# Nanobody mutants against a DksA/TraR zinc finger protein

The target was a zinc finger DksA/TraR C4-type domain-containing protein.

Target sequence: MLSKEKIDFYRRKLEEEERAILKEIEEGKQKMDFGDDVDSFEEEADEAEEESTRLGIDAVLTERLNHIRIALGKIQDGTYGTCAKCGAEIEEEVLNVAPESDFCRTCKAKEQKPSAK

Starting nanobody, numbered sequentially rather than by an antibody scheme: EVQLVESGGGLVQTGGSLRLSCTASGSITDFSFMGWYRQVPGTQYELVAGIWPDGKTRYEDSVKGRFTISRDNAKNTLYLQMNSLKPEDTGMYYCAGRHFNEPLLSWGQGTQVTVSS

Backbone model:
Amino acid sequence: MLSKEKIDFYRRKLEEEERAILKEIEEGKQKMDFGDDVDSFEEEADEAEEESTRLGIDAVLTERLNHIRIALGKIQDGTYGTCAKCGAEIEEEVLNVAPESDFCRTCKAKEQKPSAK
Amino acid sequence: EVQLVESGGGLVQTGGSLRLSCTASGSITDFSFMGWYRQVPGTQYELVAGIWPDGKTRYEDSVKGRFTISRDNAKNTLYLQMNSLKPEDTGMYYCAGRHFNEPLLSWGQGTQVTVSS
């Protein structure tokens, strides 16, 4: 089990990451609003491509944000640092790199293996 | 929205046993974690027992060897068998679960357990 001090350390990192991601998403919204300045079909195509790219970035950011919020929720409910599949303790080396990690090394490795069929 | 309904609480003498049940309105296999929490007077909620999808269980130190968490996926029911009850076990007991990809627990309304000396 992680100590209270270590959990507080990871909580602060998660909150910092949450703030950074929310800022990045907000900056993307401002750019999207600015794209209303279309005056040709060529600019419309450029804006559509730019919008598609930004929507893809927002999807990645939103997914990461969700994992951060799950980790913060686990801190609040007393289950932080447990693998979502097997309930084993997630290695501190994993949490140090990615405090939002949901899986231990073993379960993460199984998840990345391709289907045999 | 999944609803969790607890039952089985009541008044019991020191040394007695109770079995708590928690029935879900949906499939409990959709949870990445299920557990029993209790509110001890003058404190916040504490996780008493938890169960993860692979069947691993964890218990608060004060209940180890006395309490057993289990589930019946076919009945969508989570159980807490409480043996050798002590007055310190008195409190409101809550069933809770976290769906995959959700940061917050879904909570039942609770069932009272009172252990008399």
């Amino acid at each position: 089990m992680l100590s209270k001090e270590k959990i507080d350390f990871y909580r602060r990192k998660l909150e910092e990451e949450e703030r950074a991601i929310l800022k990045e998403i907000e900056e993307g919204k401002q750019k999207m609003d600015f794209g209303d300045d279309v005056d040709s079909f060529e600019e419309e195509a450029d804006e559509a491509e730019e919008e598609s790219t930004r929507l893809g970035i927002d999807a990645v950011l939103t997914e990461r944000l969700n994992h951060i919020r799950i980790a913060l929720g686990k801190i609040q409910d007393g289950t932080y640092g447990t693998c979502a599949k097997c309930g084993a303790e997630i290695e501190e080396e994993v949490l140090n790199v990615a405090p939002e990690s949901d899986f231990c090394r073993t379960c993460k490795a199984k998840e990345q293996k391709p289907s045999a069929k | 929205e999944v609803q969790l309904v607890e039952s089985g609480g009541g008044l019991v003498q020191t040394g007695g046993s109770l079995r708590l049940s928690c029935t879900a309105s949906g499939s409990i296999t959709d949870f990445s974690f299920m557990g029993w929490y209790r509110q001890v007077p003058g404190t916040q909620y504490e996780l008493v027992a938890g169960i993860w999808p692979d069947g691993k269980t964890r218990y608060e130190d004060s209940v180890k060897g006395r309490f057993t968490i289990s589930r019946d996926n076919a009945k969508n029911t989570l159980y807490l068998q409480m043996n050798s009850l002590k007055p310190e076990d008195t409190g409101m007991y809550y069933c809770a679960g976290r769906h995959f990809n959700e940061p917050l627990l879904s909570w039942g309304q609770g069932t009272q357990v009172t252990v008399s000396s």

All structures and effects on binding were computed predictions, and none was measured.

## W52I+L105N

Predicted binding of W52I+L105N was far weaker than that of the starting design, which remained the incumbent. The nanobody's Trp52 (CDR2) had rested on target Thr79, Thr82 and Gly87, and its Leu105 (CDR3) on target Asp77. The mutant could not be placed reliably. Isoleucine covers less surface than tryptophan and asparagine is more polar than leucine, so either mutation might have disrupted packing.

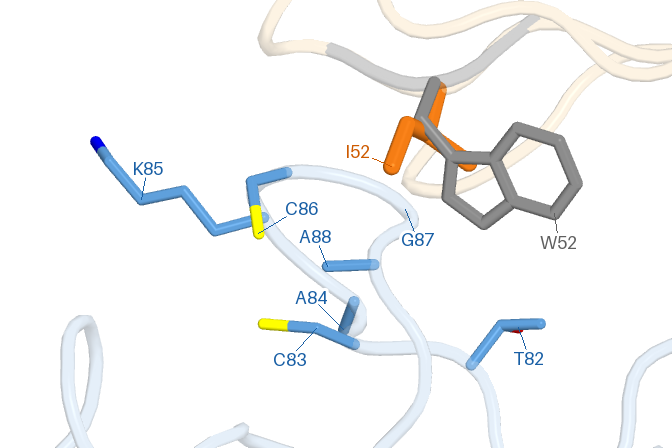
W52I overlaid on the earlier pose beside target Thr82 to Ala88, with the old side chain gray, the new one orange and target residues blue. These views use one predicted model apiece and draw its polar contacts as dashes; a bond that most other predictions lack is treated as absent in the text.

## K56R+F100Y

Predicted affinity rose with K56R+F100Y, which became the incumbent. In CDR2, Arg56 kept the lysine's packing against target Cys86, Gly87 and Ala88 and added a hydrogen bond to the Cys86 backbone. Arginine's guanidinium group is well suited to donating such bonds. CDR3 position 100 only grazed target Ala84 with either ring, making Arg56 the likelier contributor, although it was not tested alone.

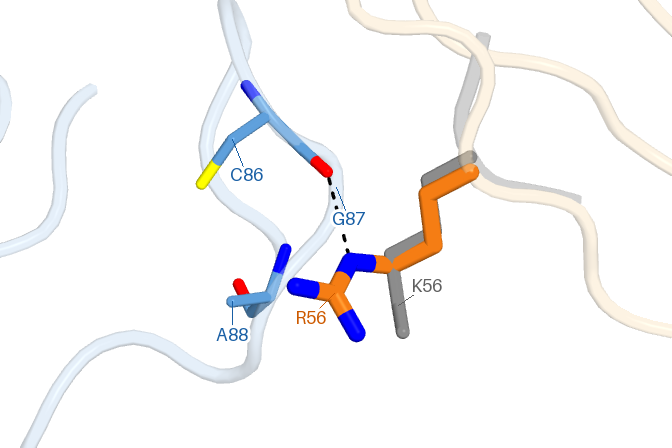
K56R beside target Cys86, Gly87 and Ala88.

## D54E+N101G

D54E+N101G was predicted to bind more tightly, and both mutations were carried forward. Like the aspartate, Glu54 (CDR2) packed against target Lys85 and Cys86 and made a backbone-to-backbone hydrogen bond with Lys85. It also formed a salt bridge to that lysine, plausibly through its longer reach. In CDR3, Asn101 had made a backbone hydrogen bond to target Asn66, whereas Gly101 only brushed Asn66 and Ile70. The contacts showed no obvious benefit from the glycine.

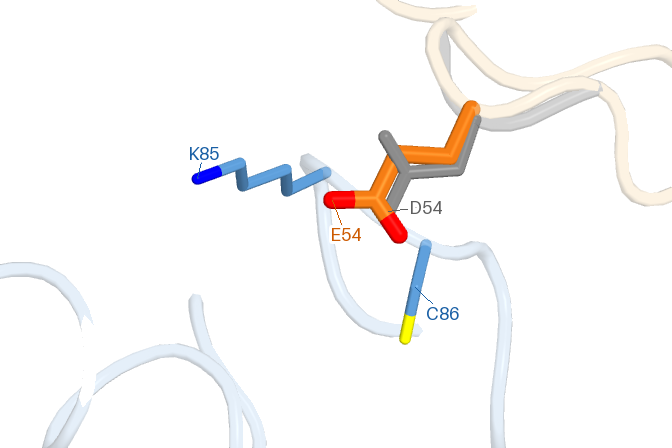
D54E beside target Lys85 and Cys86.

## E54G+G101S

With E54G+G101S, predicted affinity fell, and the incumbent was kept. Gly54 lost the salt bridge, backbone hydrogen bond and packing, retaining only marginal contact with target Lys85. Ser101 made little contact with target Asn66, and the nanobody's Arg98 (CDR3) lost its hydrogen bond to target Thr79. Removing the glutamate and loosening the CDR2 backbone offered the simplest explanation.

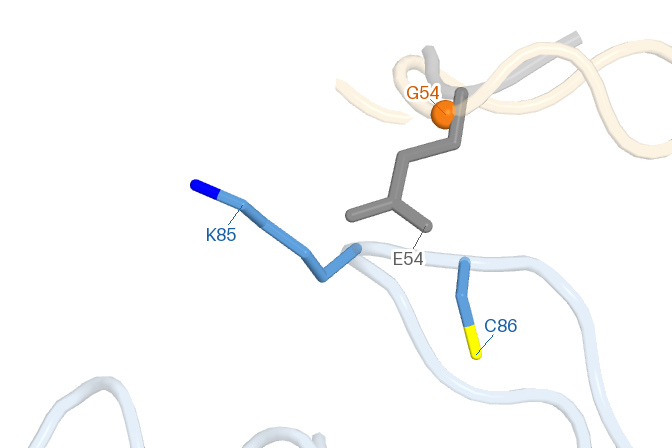
E54G beside target Lys85 and Cys86.

## F33G+P103T

F33G+P103T was far inferior by the score and was discarded. The nanobody's Phe33 (CDR1) had packed against target Thr79, and its Pro103 (CDR3) against Arg69 and Ile70 in a target helix. No dependable binding mode emerged. Losing the aromatic ring, the proline's rigidity or both could have been responsible.

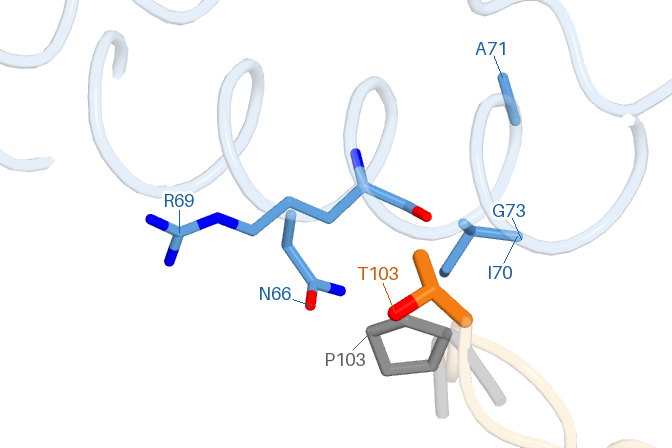
P103T overlaid on the earlier pose beside target Asn66, Arg69, Ile70, Ala71 and Gly73.

## W52G+L104V

Predicted affinity was far lower for W52G+L104V, whose placement was uncertain, so the incumbent stood. There, the nanobody's Trp52 covered target Thr82, Ala84, Cys86 and Gly87 and hydrogen-bonded to the Cys83 backbone. Glycine could supply neither the broad ring nor its NH donor. Leu104 (CDR3) had scarcely reached target Gln76, which pointed to W52G as the probable cause.

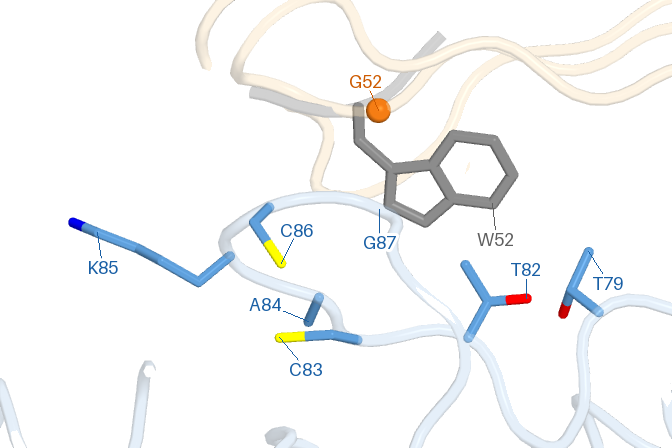
W52G beside target Thr79 and Thr82 to Gly87.

## R98K+Y100R

R98K+Y100R was predicted to bind much more weakly and was not retained. The incumbent's Arg98 formed a salt bridge with target Asp77, hydrogen-bonded to Thr79 and packed against Lys74, while its Tyr100 had no persistent contact. The mutant's orientation was unresolved. Lysine preserves charge but lacks arginine's flat, multi-donor head, which may have mattered, though the added charge at position 100 could also have contributed.

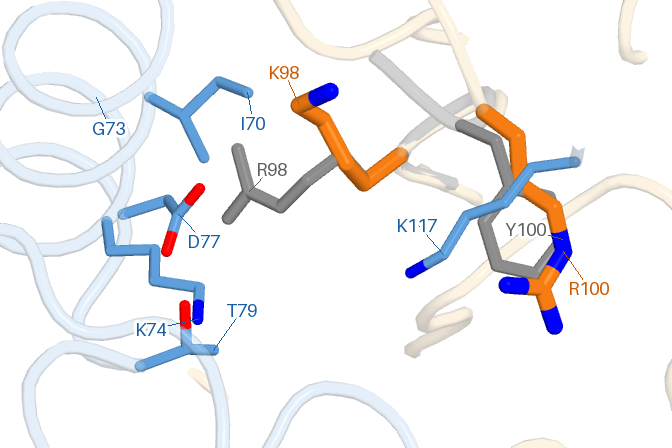
R98K and Y100R overlaid on the earlier pose near target Lys74, Asp77, Thr79 and Lys117.

## W52F+E54W

Predicted binding was much weaker with W52F+E54W, leaving the incumbent unchanged. No reliable complex was obtained. Phenylalanine is smaller than the nanobody's Trp52 and has no ring NH to offer the target Cys83 backbone. Tryptophan at position 54 replaced the acid paired with target Lys85 with a bulky neutral group. Either change could have unsettled CDR2.

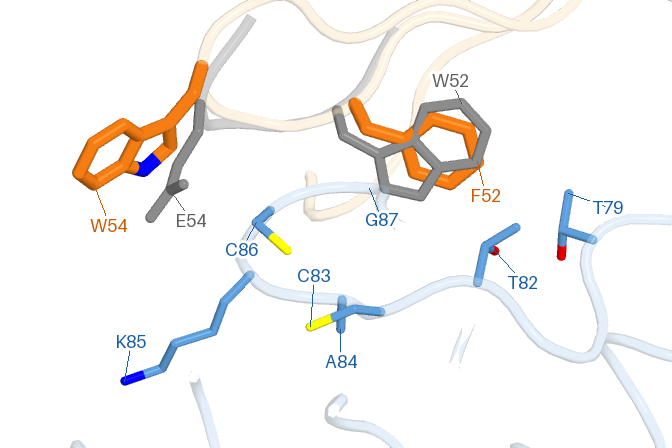
W52F and E54W beside target Thr79 and Thr82 to Gly87.

## S32A+L105F

S32A+L105F had lower predicted affinity and was set aside. Ala32 (CDR1) packed against target Ala84, which the serine had only grazed, and Phe105 lay against target Asp77 as the leucine had. Elsewhere, the nanobody's Arg98 exchanged its hydrogen bond to target Thr79 for one to the Gly73 backbone. Its Arg58 (CDR2) lost both packing against target Met1 and a hydrogen bond to the Gly87 backbone. The bulkier phenylalanine may have shifted the interface slightly.

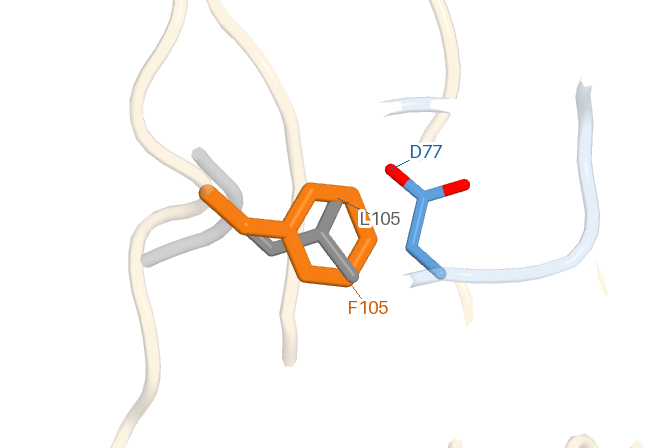
L105F beside target Asp77.

## Y100D+L105H

Predicted affinity fell steeply with Y100D+L105H, and the incumbent was retained. The nanobody's Tyr100 had made no lasting contact, whereas Leu105 had packed against target Asp77. The mutant had no well-defined position on the target. A polar ring may have been a poor substitute for leucine, but the new negative charge in CDR3 was an equally possible cause.

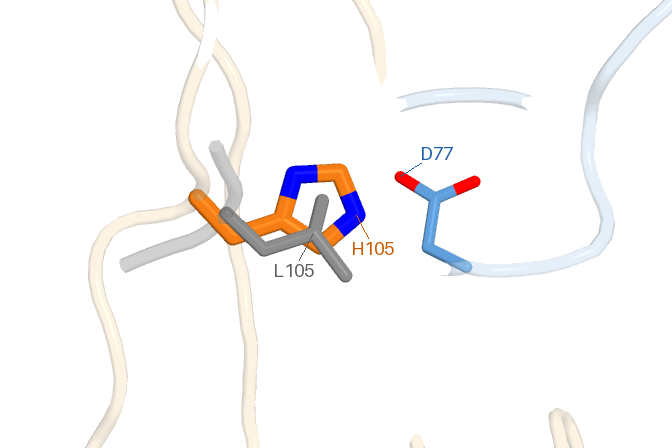
L105H beside target Asp77.

## H99L+Y100W

H99L+Y100W was superior by the score and became the incumbent. In CDR3, Trp100 packed against target Ala84 and Phe103, a nonpolar patch that the tyrosine had not steadily engaged. Neither histidine nor leucine at position 99 held a consistent target contact. The larger ring therefore seemed the likelier source of the gain, which came despite the nanobody's Arg58 losing its hydrogen bond to the target Gly87 backbone.

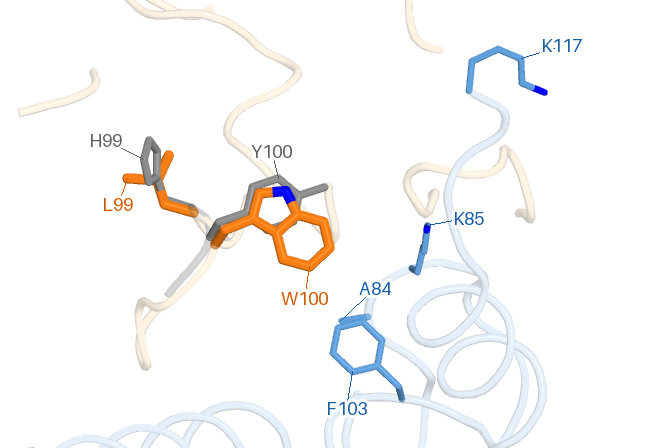
Y100W and H99L near target Ala84, Lys85, Phe103 and Lys117.

## P53T+R98Q

Predicted binding was far weaker for P53T+R98Q, which was dropped. The incumbent's Pro53 (CDR2) packed against target Lys85, and its Arg98 paired with target Asp77. The mutant could not be positioned with confidence. Neutral glutamine cannot form that salt bridge, and threonine may also have relaxed the CDR2 turn.

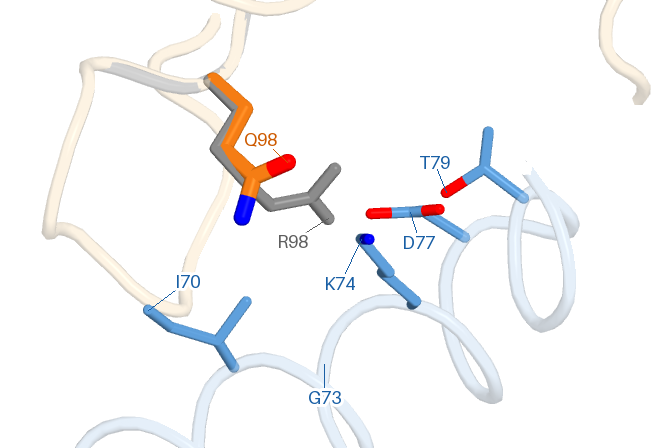
R98Q overlaid on the earlier pose near target Lys74, Asp77 and Thr79.

## R58S+R98Q

R58S+R98Q also had much lower predicted affinity than the incumbent, with no trustworthy binding mode. Besides removing the charge facing target Asp77, it shortened the nanobody's Arg58, which had lain against target Met1. The shared R98Q mutation suggested a common cause with the preceding mutant.

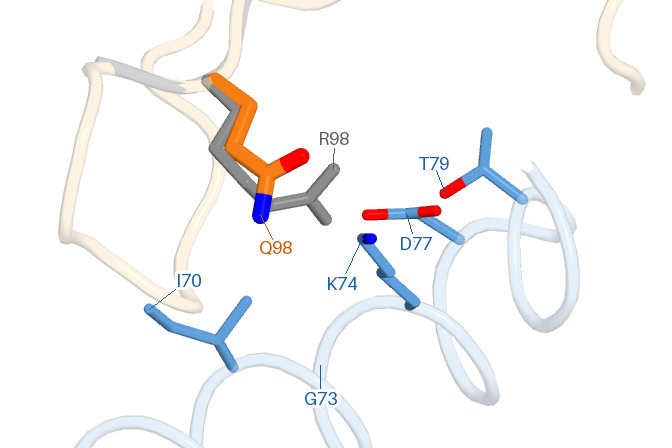
R98Q superposed on the earlier pose beside target Gly73, Lys74 and Asp77.

## R58D+R98K

R58D+R98K was far inferior by the score, and the incumbent stayed. Lys98 could in principle still have paired with target Asp77, but no convincing complex was modelled. The short, acidic Asp58 was poorly suited to packing against target Met1, so the result could not be assigned to the lysine alone.

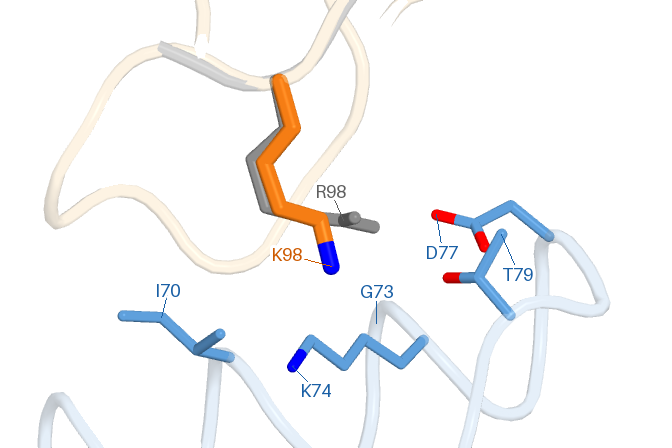
R98K overlaid on the earlier pose near target Lys74, Asp77 and Thr79.

## R58V+R98Q

R58V+R98Q was predicted to bind far more weakly than the incumbent, and its placement was unreliable. Valine at nanobody position 58 was nonpolar but perhaps too short to reach target Met1. It did not compensate for a glutamine that again left target Asp77 without its charged partner.

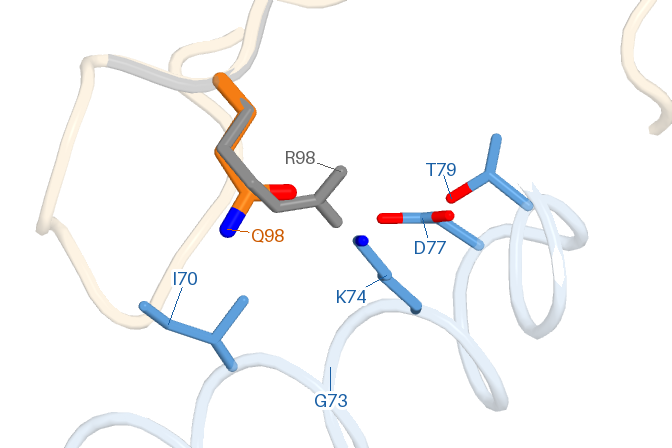
R98Q laid onto the earlier pose beside target Ile70, Asp77 and Thr79.

## R58L+L105F

Predicted affinity dropped sharply with R58L+L105F, which was not adopted. The mutations altered the nanobody's packing partners for target Met1 and Asp77, and no secure orientation was found even with Arg98 intact. L105F had accompanied a smaller decline when paired with S32A, hinting that Arg58 mattered, although the two mutants had different backgrounds.

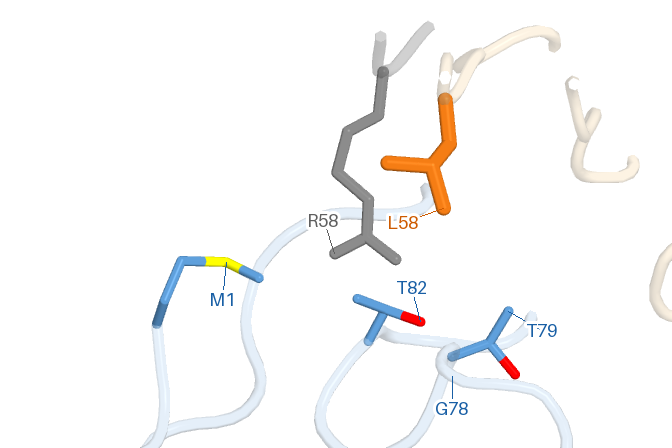
R58L beside target Met1, Gly78, Thr79 and Thr82.

## Final design

The best design was the H99L+Y100W mutant, which differed from the start by D54E+K56R+H99L+F100W+N101G. Its predicted binding was far stronger than the starting nanobody's, and its interface was modelled with confidence.

Final sequence: EVQLVESGGGLVQTGGSLRLSCTASGSITDFSFMGWYRQVPGTQYELVAGIWPEGRTRYEDSVKGRFTISRDNAKNTLYLQMNSLKPEDTGMYYCAGRLWGEPLLSWGQGTQVTVSS

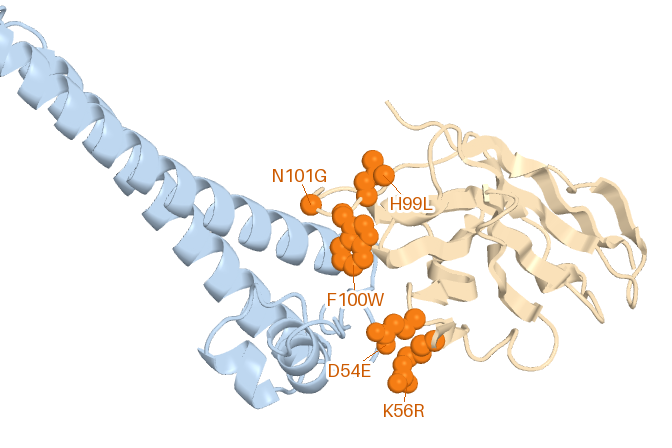
The final complex, with the target pale blue, the nanobody pale orange and side chains differing from the start as orange spheres.

The predictions favored a binder that gripped both the target's Thr82 to Ala88 loop and the helix ending at Asp77. On the loop, the preferred nanobody side chains were a broad hydrogen-bonding ring (Trp52), a rigid proline against target Lys85 (Pro53) and a long donor to the target Cys86 backbone (Arg56). Glu54 was also favored, keeping its packing and backbone hydrogen bond to target Lys85, although the salt bridge was absent from the final model. A large aromatic, Trp100, suited target Ala84 and Phe103, and the long Arg58 reached target Met1.

Along the helix, target Asp77 was held by the nanobody's Arg98 through charge, framework Tyr37 through a hydrogen bond to the target backbone, and Leu105 through packing. Nanobody Pro103 covered target Arg69 and Ile70, Phe33 met Thr79, and the Gly101 backbone hydrogen-bonded to Asn66 in the final model.

The predictions argued against shrinking nanobody Trp52 or Phe33, replacing Arg98 even with lysine, substituting Arg58 or either interface proline, placing glycine or tryptophan at 54, charging position 100, or putting polar or aromatic residues at 105. Because all mutations were made in pairs, these preferences remained inferences.